# Tuning a nanobody against a DUF732 protein

A tryptophan on one of the target's helices marks this site, with nonpolar side chains beside it and acidic ones nearby. The target is a DUF732 domain-containing protein from Mycobacteriaceae, and the binder is a nanobody.

Target sequence: MRALTAVLATFLTSVLLAAPTAADPDTDFTNELHTYGIYGQPDYHAWIAKTTCERLHRGIDKDVYASATFVGRNLTHDTTTGQAWQFLAAALGTYCSDQLVRFDAATQ

Starting nanobody: QLQLVESGGGLVQAGGSMRLSCAASRNIDTDIMGWHRQAPGKQRELVAKIFGRLTSYADSVKGRFTISRDNTKNTVYLQMNSLKVEDTAVYYCAARRIDESEPYWGQGTQVTVSS

A model of the two together, with the target as the first chain:
Amino acid sequence: MRALTAVLATFLTSVLLAAPTAADPDTDFTNELHTYGIYGQPDYHAWIAKTTCERLHRGIDKDVYASATFVGRNLTHDTTTGQAWQFLAAALGTYCSDQLVRFDAATQ
Amino acid sequence: QLQLVESGGGLVQAGGSMRLSCAASRNIDTDIMGWHRQAPGKQRELVAKIFGRLTSYADSVKGRFTISRDNTKNTVYLQMNSLKVEDTAVYYCAARRIDESEPYWGQGTQVTVSS
């Protein structure tokens, strides 16, 4: 009696490999900006955000007000003050959360 | 003009939960929204604030309180869990535009935690 059955072990492994693909931070950042009505080139937005983090870390920007000015200057001319600060908050939260204490101090 | 209307306060037993709401009369997406409280004989203190996705909490409430917002309703919430008698205070909603120095305040709602 030999019956059987090439079984299904292959299917079980396939199902177990369906782990979610982690989104990279640049994609998450772009999606967040879209919720604020901020559109543009994703690589350029990521560059602005990472540069802002570096400027704060190195002390080029003395505070987050200087950072908000840098951000607004590099976005499109129709960007509002509120959107520049939304961009800044998203950038710090995404790329340099260690700098959020400085944002918190400025938004008292 | 911005008007802020708090609701959800009242009496609760220690260890209980309560949710406060603050409805705004305009879009608040670019405002710094916050909850403050004032206990009898004490200065008003910041409890929690939110801007965009960023939140911040007083040390005395971390892990127990959660601030959140519903942009479709122009409303901010304070979920308060594991309440203590020391949380008894009048709770105020505040809104401040990022480029202005003066906040708008709600009328306050009393939270009383009984042992």

All structures and binding outcomes here are computed, not measured. Numbering runs sequentially along each chain, without an antibody scheme.

The starting nanobody is the first working design. Its CDR2 loop lays F51 against target W85, Q86, A89 and F103, and L54 against target A89, L100 and F103. In CDR3, binder I98 also meets target W85.

## Trial 1

Problem: Does G52A make the nanobody bind the target better?

Solution: Yes, predicted binding goes up. The CDR2 glycine only grazes target Y36, whereas alanine rests against it. The added methyl group probably fills a small gap beside the ring. G52A joins the working design.

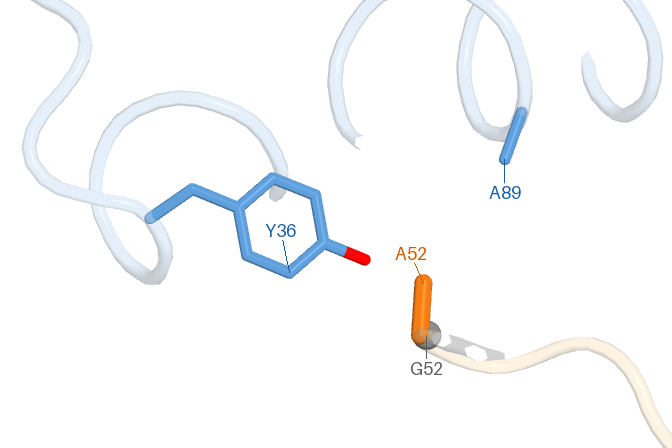
G52A near target Y36 and A89, with the old side chain gray, the new one orange and target residues blue. Only one of the repeated predictions is pictured each time, with dashes for its possible hydrogen bonds; only those that persist from model to model count as bonds in the text.

## Trial 2

Problem: What happens to affinity when K49R is introduced?

Solution: Predicted affinity falls sharply. The CDR2 lysine forms a salt bridge with target D104 and hydrogen bonds to T107 and to the backbone of both. Arginine keeps the bridge and the T107 bond but loses the backbone bonds. Its broad, flat tip seems a poor substitute for lysine's compact amine. K49 stays.

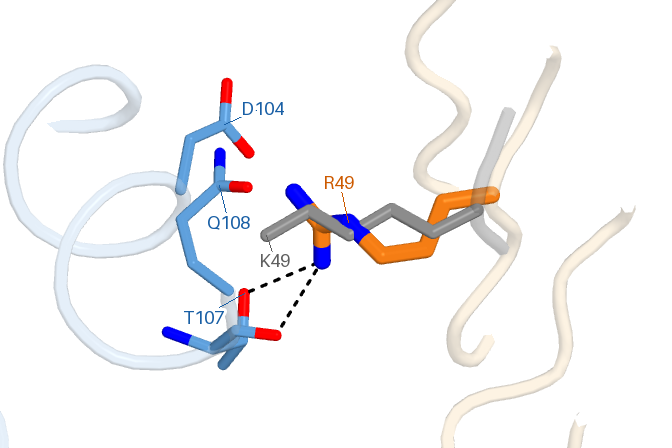
K49R near target D104, T107 and Q108.

## Trial 3

Problem: Would F51W make the binder better?

Solution: Probably not; it looks far worse in the prediction. Tryptophan retains target W85, A89 and F103 but trades Q86 for T107. Despite some new contacts nearby, binder A52 leaves target Y36, binder T30 leaves target Q86, and binder K49 loses its bond to the target's D104 backbone. The larger ring apparently displaces its neighbors, so F51 remains.

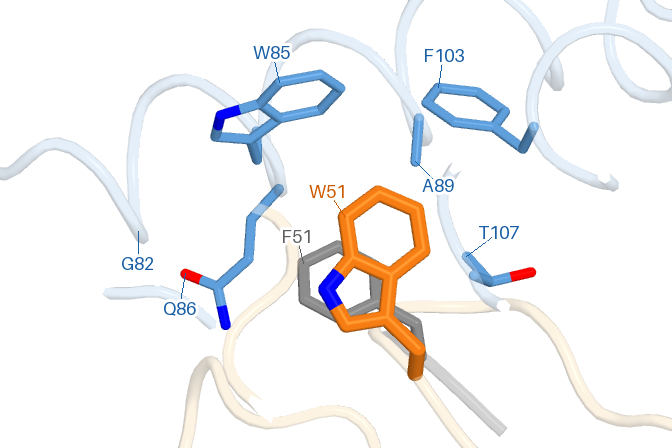
F51W among target W85, Q86, A89, F103 and T107.

## Trial 4

Problem: Is the D99I variant a stronger binder?

Solution: No, it is predicted to bind about as well. The CDR3 aspartate brushes target T81, and isoleucine merely skims T81 and W85. Replacing the charge without adding real packing seems to achieve little. The mutation is dropped.

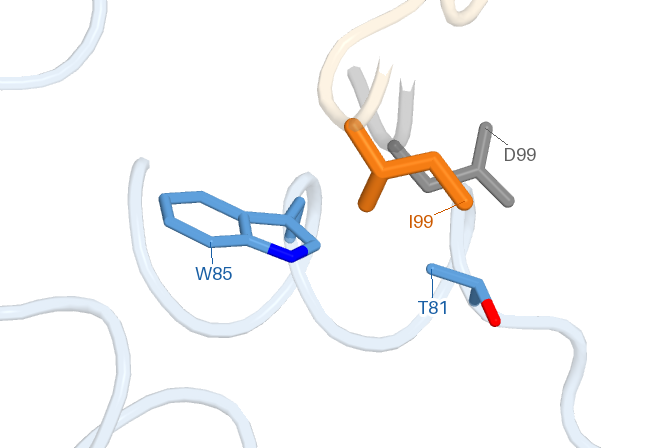
D99I beside target T81 and W85.

## Trial 5

Problem: Could D99W give the binder a tighter hold?

Solution: Yes, the modelled hold is tighter. Where aspartate hardly reaches target T81, tryptophan lies against T81, G82 and W85. Binder I98 also gains contact with target Y65 and T107. A broad ring probably suits this patch because glycine leaves the helix surface open. D99W is carried forward.

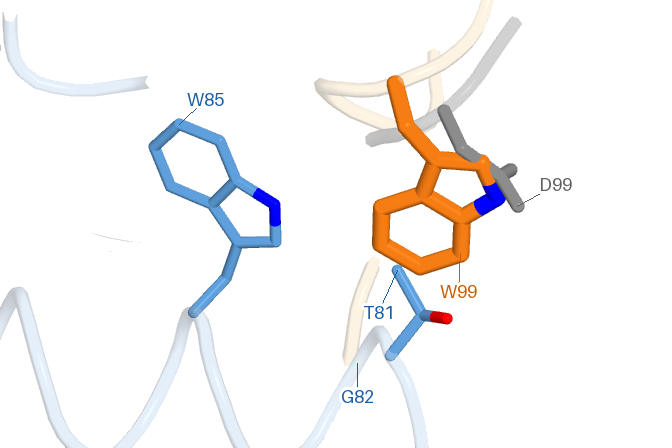
D99W beside target T81, G82 and W85.

## Trial 6

Problem: Does R53G improve binding to the target?

Solution: No, computed binding stays about the same. The CDR2 arginine lies against target E32 and forms a salt bridge with it, while glycine only grazes E32 and Y36. The bridge may be worth little because water competes for both charges. R53 stays.

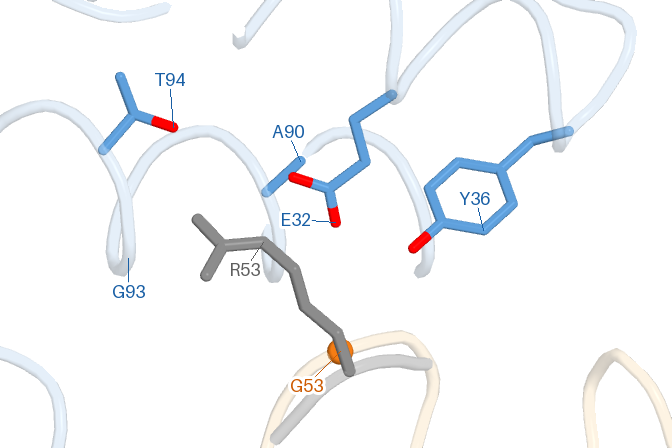
R53G near target E32, Y36 and A90.

## Trial 7

Problem: What happens to affinity with S56N+W99S?

Solution: Predicted affinity drops steeply. In CDR2, asparagine preserves serine's hydrogen bond to target D104, but binder K49 loses its salt bridge there. S99 gives up the ring's contacts with target T81, G82 and W85, and binder I98 leaves target Y65. The missing ring is a plausible cause, though this pair cannot apportion blame. Neither mutation is kept.

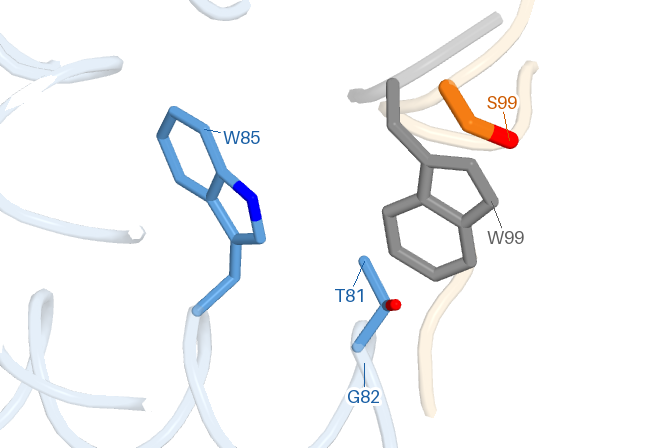
W99S near target T81, G82 and W85.

## Trial 8

Problem: Would K49H+A52L make the binder better?

Solution: Probably not; predicted binding is worse. Histidine still hydrogen bonds to target T107 but lacks lysine's backbone bonds and D104 salt bridge, as might be expected of a shorter, mostly neutral residue. Leucine meets target Q86 instead of Y36, while binder F51 loses target Q86 and A89. Either mutation could be responsible, and both are discarded.

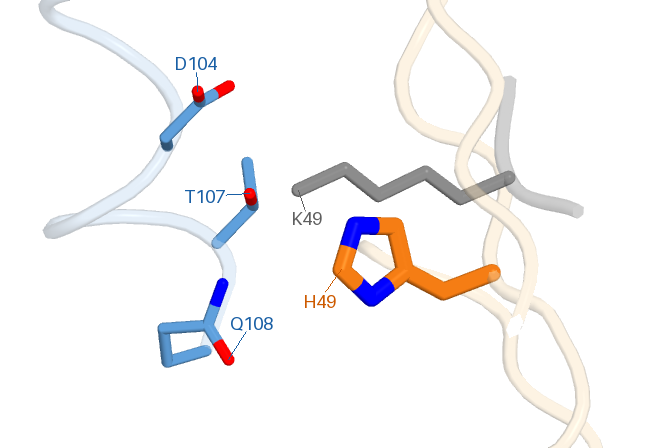
K49H near target D104, T107 and Q108.

## Trial 9

Problem: Is the R53L variant a stronger binder?

Solution: No, it is expected to bind about as well. Leucine keeps arginine's packing against target E32 without the salt bridge, again suggesting that this charge pair is dispensable. The working design is unchanged.

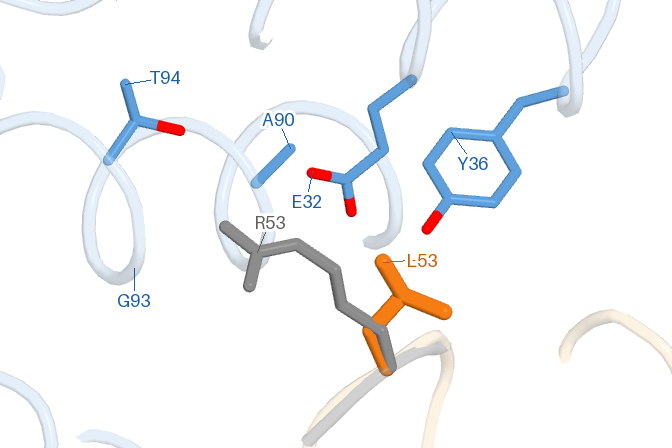
R53L near target E32, Y36 and A90.

## Trial 10

Problem: Could I32W tighten the hold on the target?

Solution: No, the predicted hold is much looser. The CDR1 isoleucine rests on target T107, and tryptophan adds a hydrogen bond to that residue's backbone. However, binder K49 loses its own bond there, binder R96 shifts from the backbone of target Q108 to T107, and binder I98 leaves target Y65. The bulk probably disrupts more than the new bond repays. I32 stays.

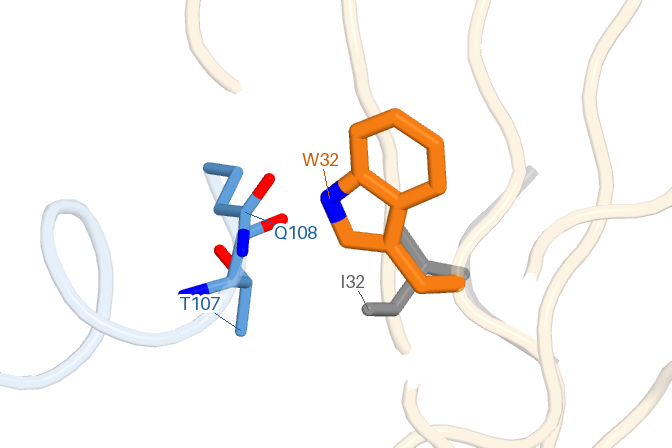
I32W beside target T107 and Q108.

## Trial 11

Problem: Does A52V+W99D make the nanobody bind better?

Solution: No, it is predicted to bind far worse. Valine contacts target Q86 and A89 in place of Y36, and aspartate holds none of tryptophan's contacts. Binder K49 also loses its salt bridge and backbone bond to target D104. Crowding at 52 and lost packing at 99 may both contribute. Neither is adopted.

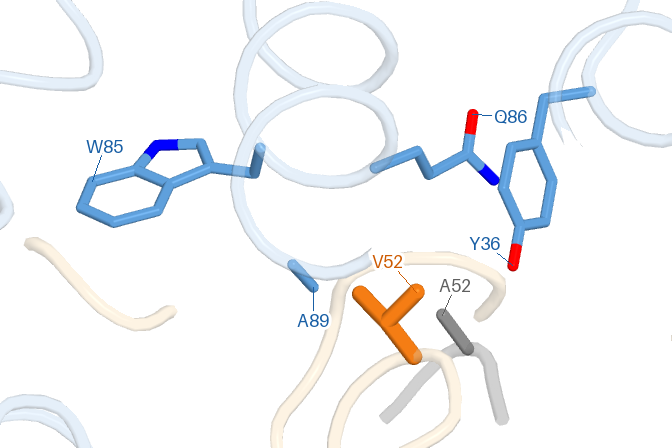
A52V among target Y36, W85, Q86 and A89.

## Trial 12

Problem: How does affinity respond to R53Y+S56R?

Solution: Computed affinity falls a long way. Tyrosine exchanges the salt bridge with target E32 for a hydrogen bond to the A89 backbone. R56 replaces serine's hydrogen bond to target D104 with a salt bridge, while binder K49 loses its own. The positive side chains may compete for that carboxylate, although tyrosine's share is unknown. The pair is dropped.

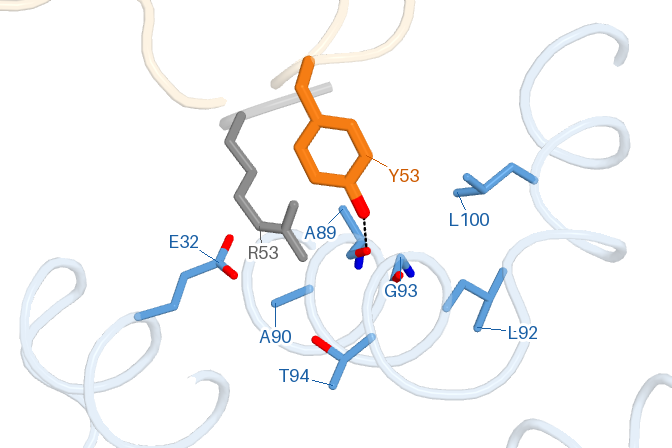
R53Y near target E32, A89 and L100.

## Trial 13

Problem: Would R96G+R97K make the binder better?

Solution: Probably, yes; predicted binding improves. Glycine gives up arginine's hydrogen bond to the backbone of target Q108, and binder position 97 has no lasting target contact before or after. The contacts do not explain the gain. CDR3 may settle more easily, but neither mutation can be credited alone. Both enter the working design.

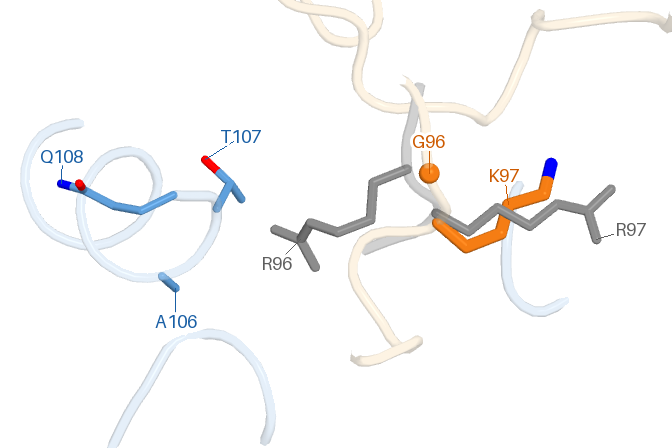
R96G+R97K with target A106, T107 and Q108.

## Trial 14

Problem: Is the W99D variant a stronger binder?

Solution: No, it is a much weaker binder in the prediction. Packing against target T81, G82 and W85 shrinks to a faint touch on T81, and binder I98 loses target F103. This reversal isolates position 99 and supports the inference that the ring anchors CDR3. W99 stays.

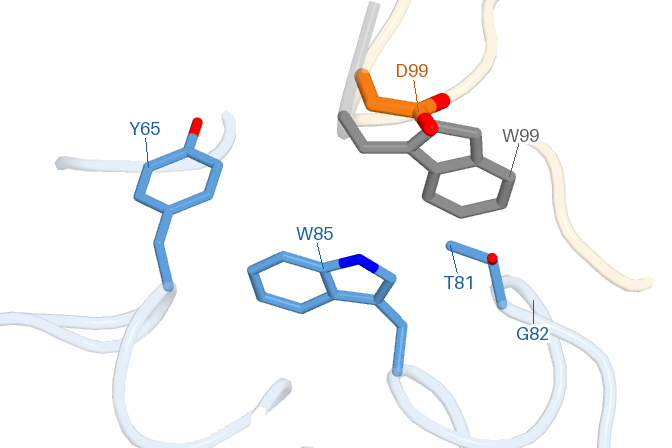
W99D with target Y65, T81, G82 and W85.

## Trial 15

Problem: Could T30L+F51S give the binder a tighter hold?

Solution: No, the computed hold is far looser. Beforehand, T30 in CDR1 touches target G82 and Q86, and binder F51 covers target W85, Q86, A89 and F103. The variant cannot be placed reliably on the target, so its contacts are unknown. Stripping a ring from a largely nonpolar patch is a likely cause, but T30L may contribute. Neither is kept.

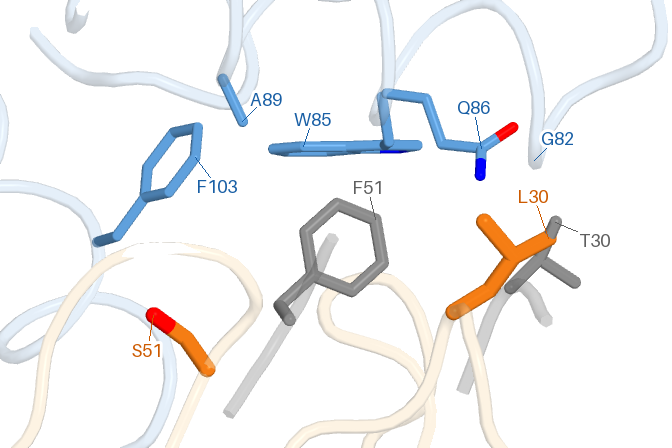
T30L+F51S with target G82, W85, Q86, A89 and F103.

## Trial 16

Problem: Does R53L improve binding now that CDR3 has changed?

Solution: No, predicted binding stays about level. Leucine again lies against target E32 without arginine's salt bridge, so the tolerance at this position appears to persist. R53 is retained.

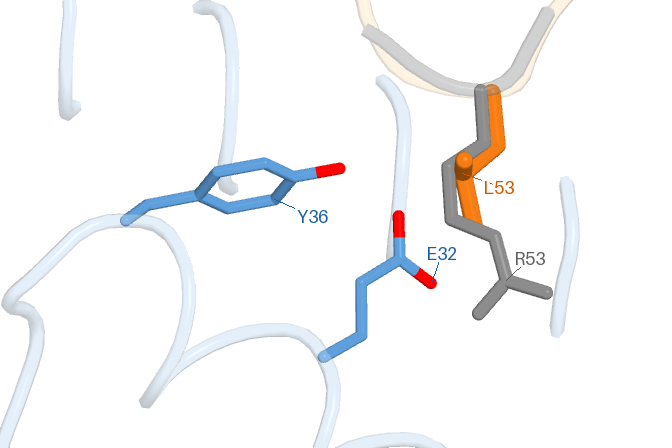
R53L beside target E32 and Y36.

## What this target wants

The best design is G52A+R96G+R97K+D99W. It has a confidently modelled interface and is predicted to bind far better than the start.

Final nanobody: QLQLVESGGGLVQAGGSMRLSCAASRNIDTDIMGWHRQAPGKQRELVAKIFARLTSYADSVKGRFTISRDNTKNTVYLQMNSLKVEDTAVYYCAAGKIWESEPYWGQGTQVTVSS

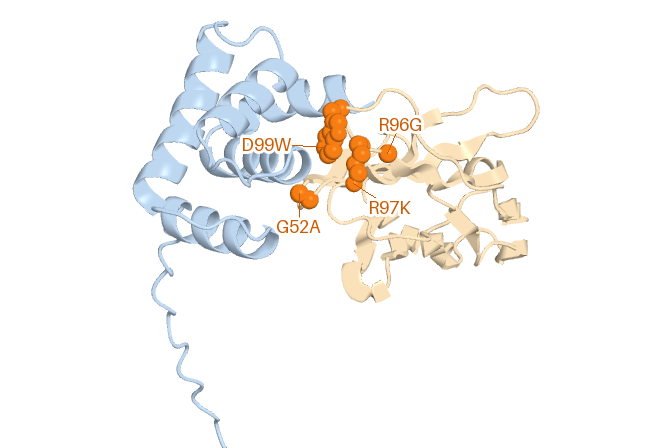
The final complex, with the target pale blue, the binder pale orange and side chains that differ from the start as orange spheres.

The predictions favor aromatic packing around target W85, from phenylalanine at binder position 51 and tryptophan at 99. Binder L54 and I98 extend this nonpolar contact, though neither is varied. They also favor a small alanine at 52 against target Y36, and lysine at 49 for target D104 and T107, with binder S56 alongside. Binder G96 and K97 are favored as a pair, while position 53 accepts arginine, glycine or leucine about equally.

The predictions disfavor arginine at 49, tryptophan at 32 or 51, and giving up the ring at 99. Larger residues at 52 or 56 are suspect too, but appear only in paired mutations. Added bulk seems to pay where it covers unused target surface and to cost where it disturbs established contacts, especially those of binder K49.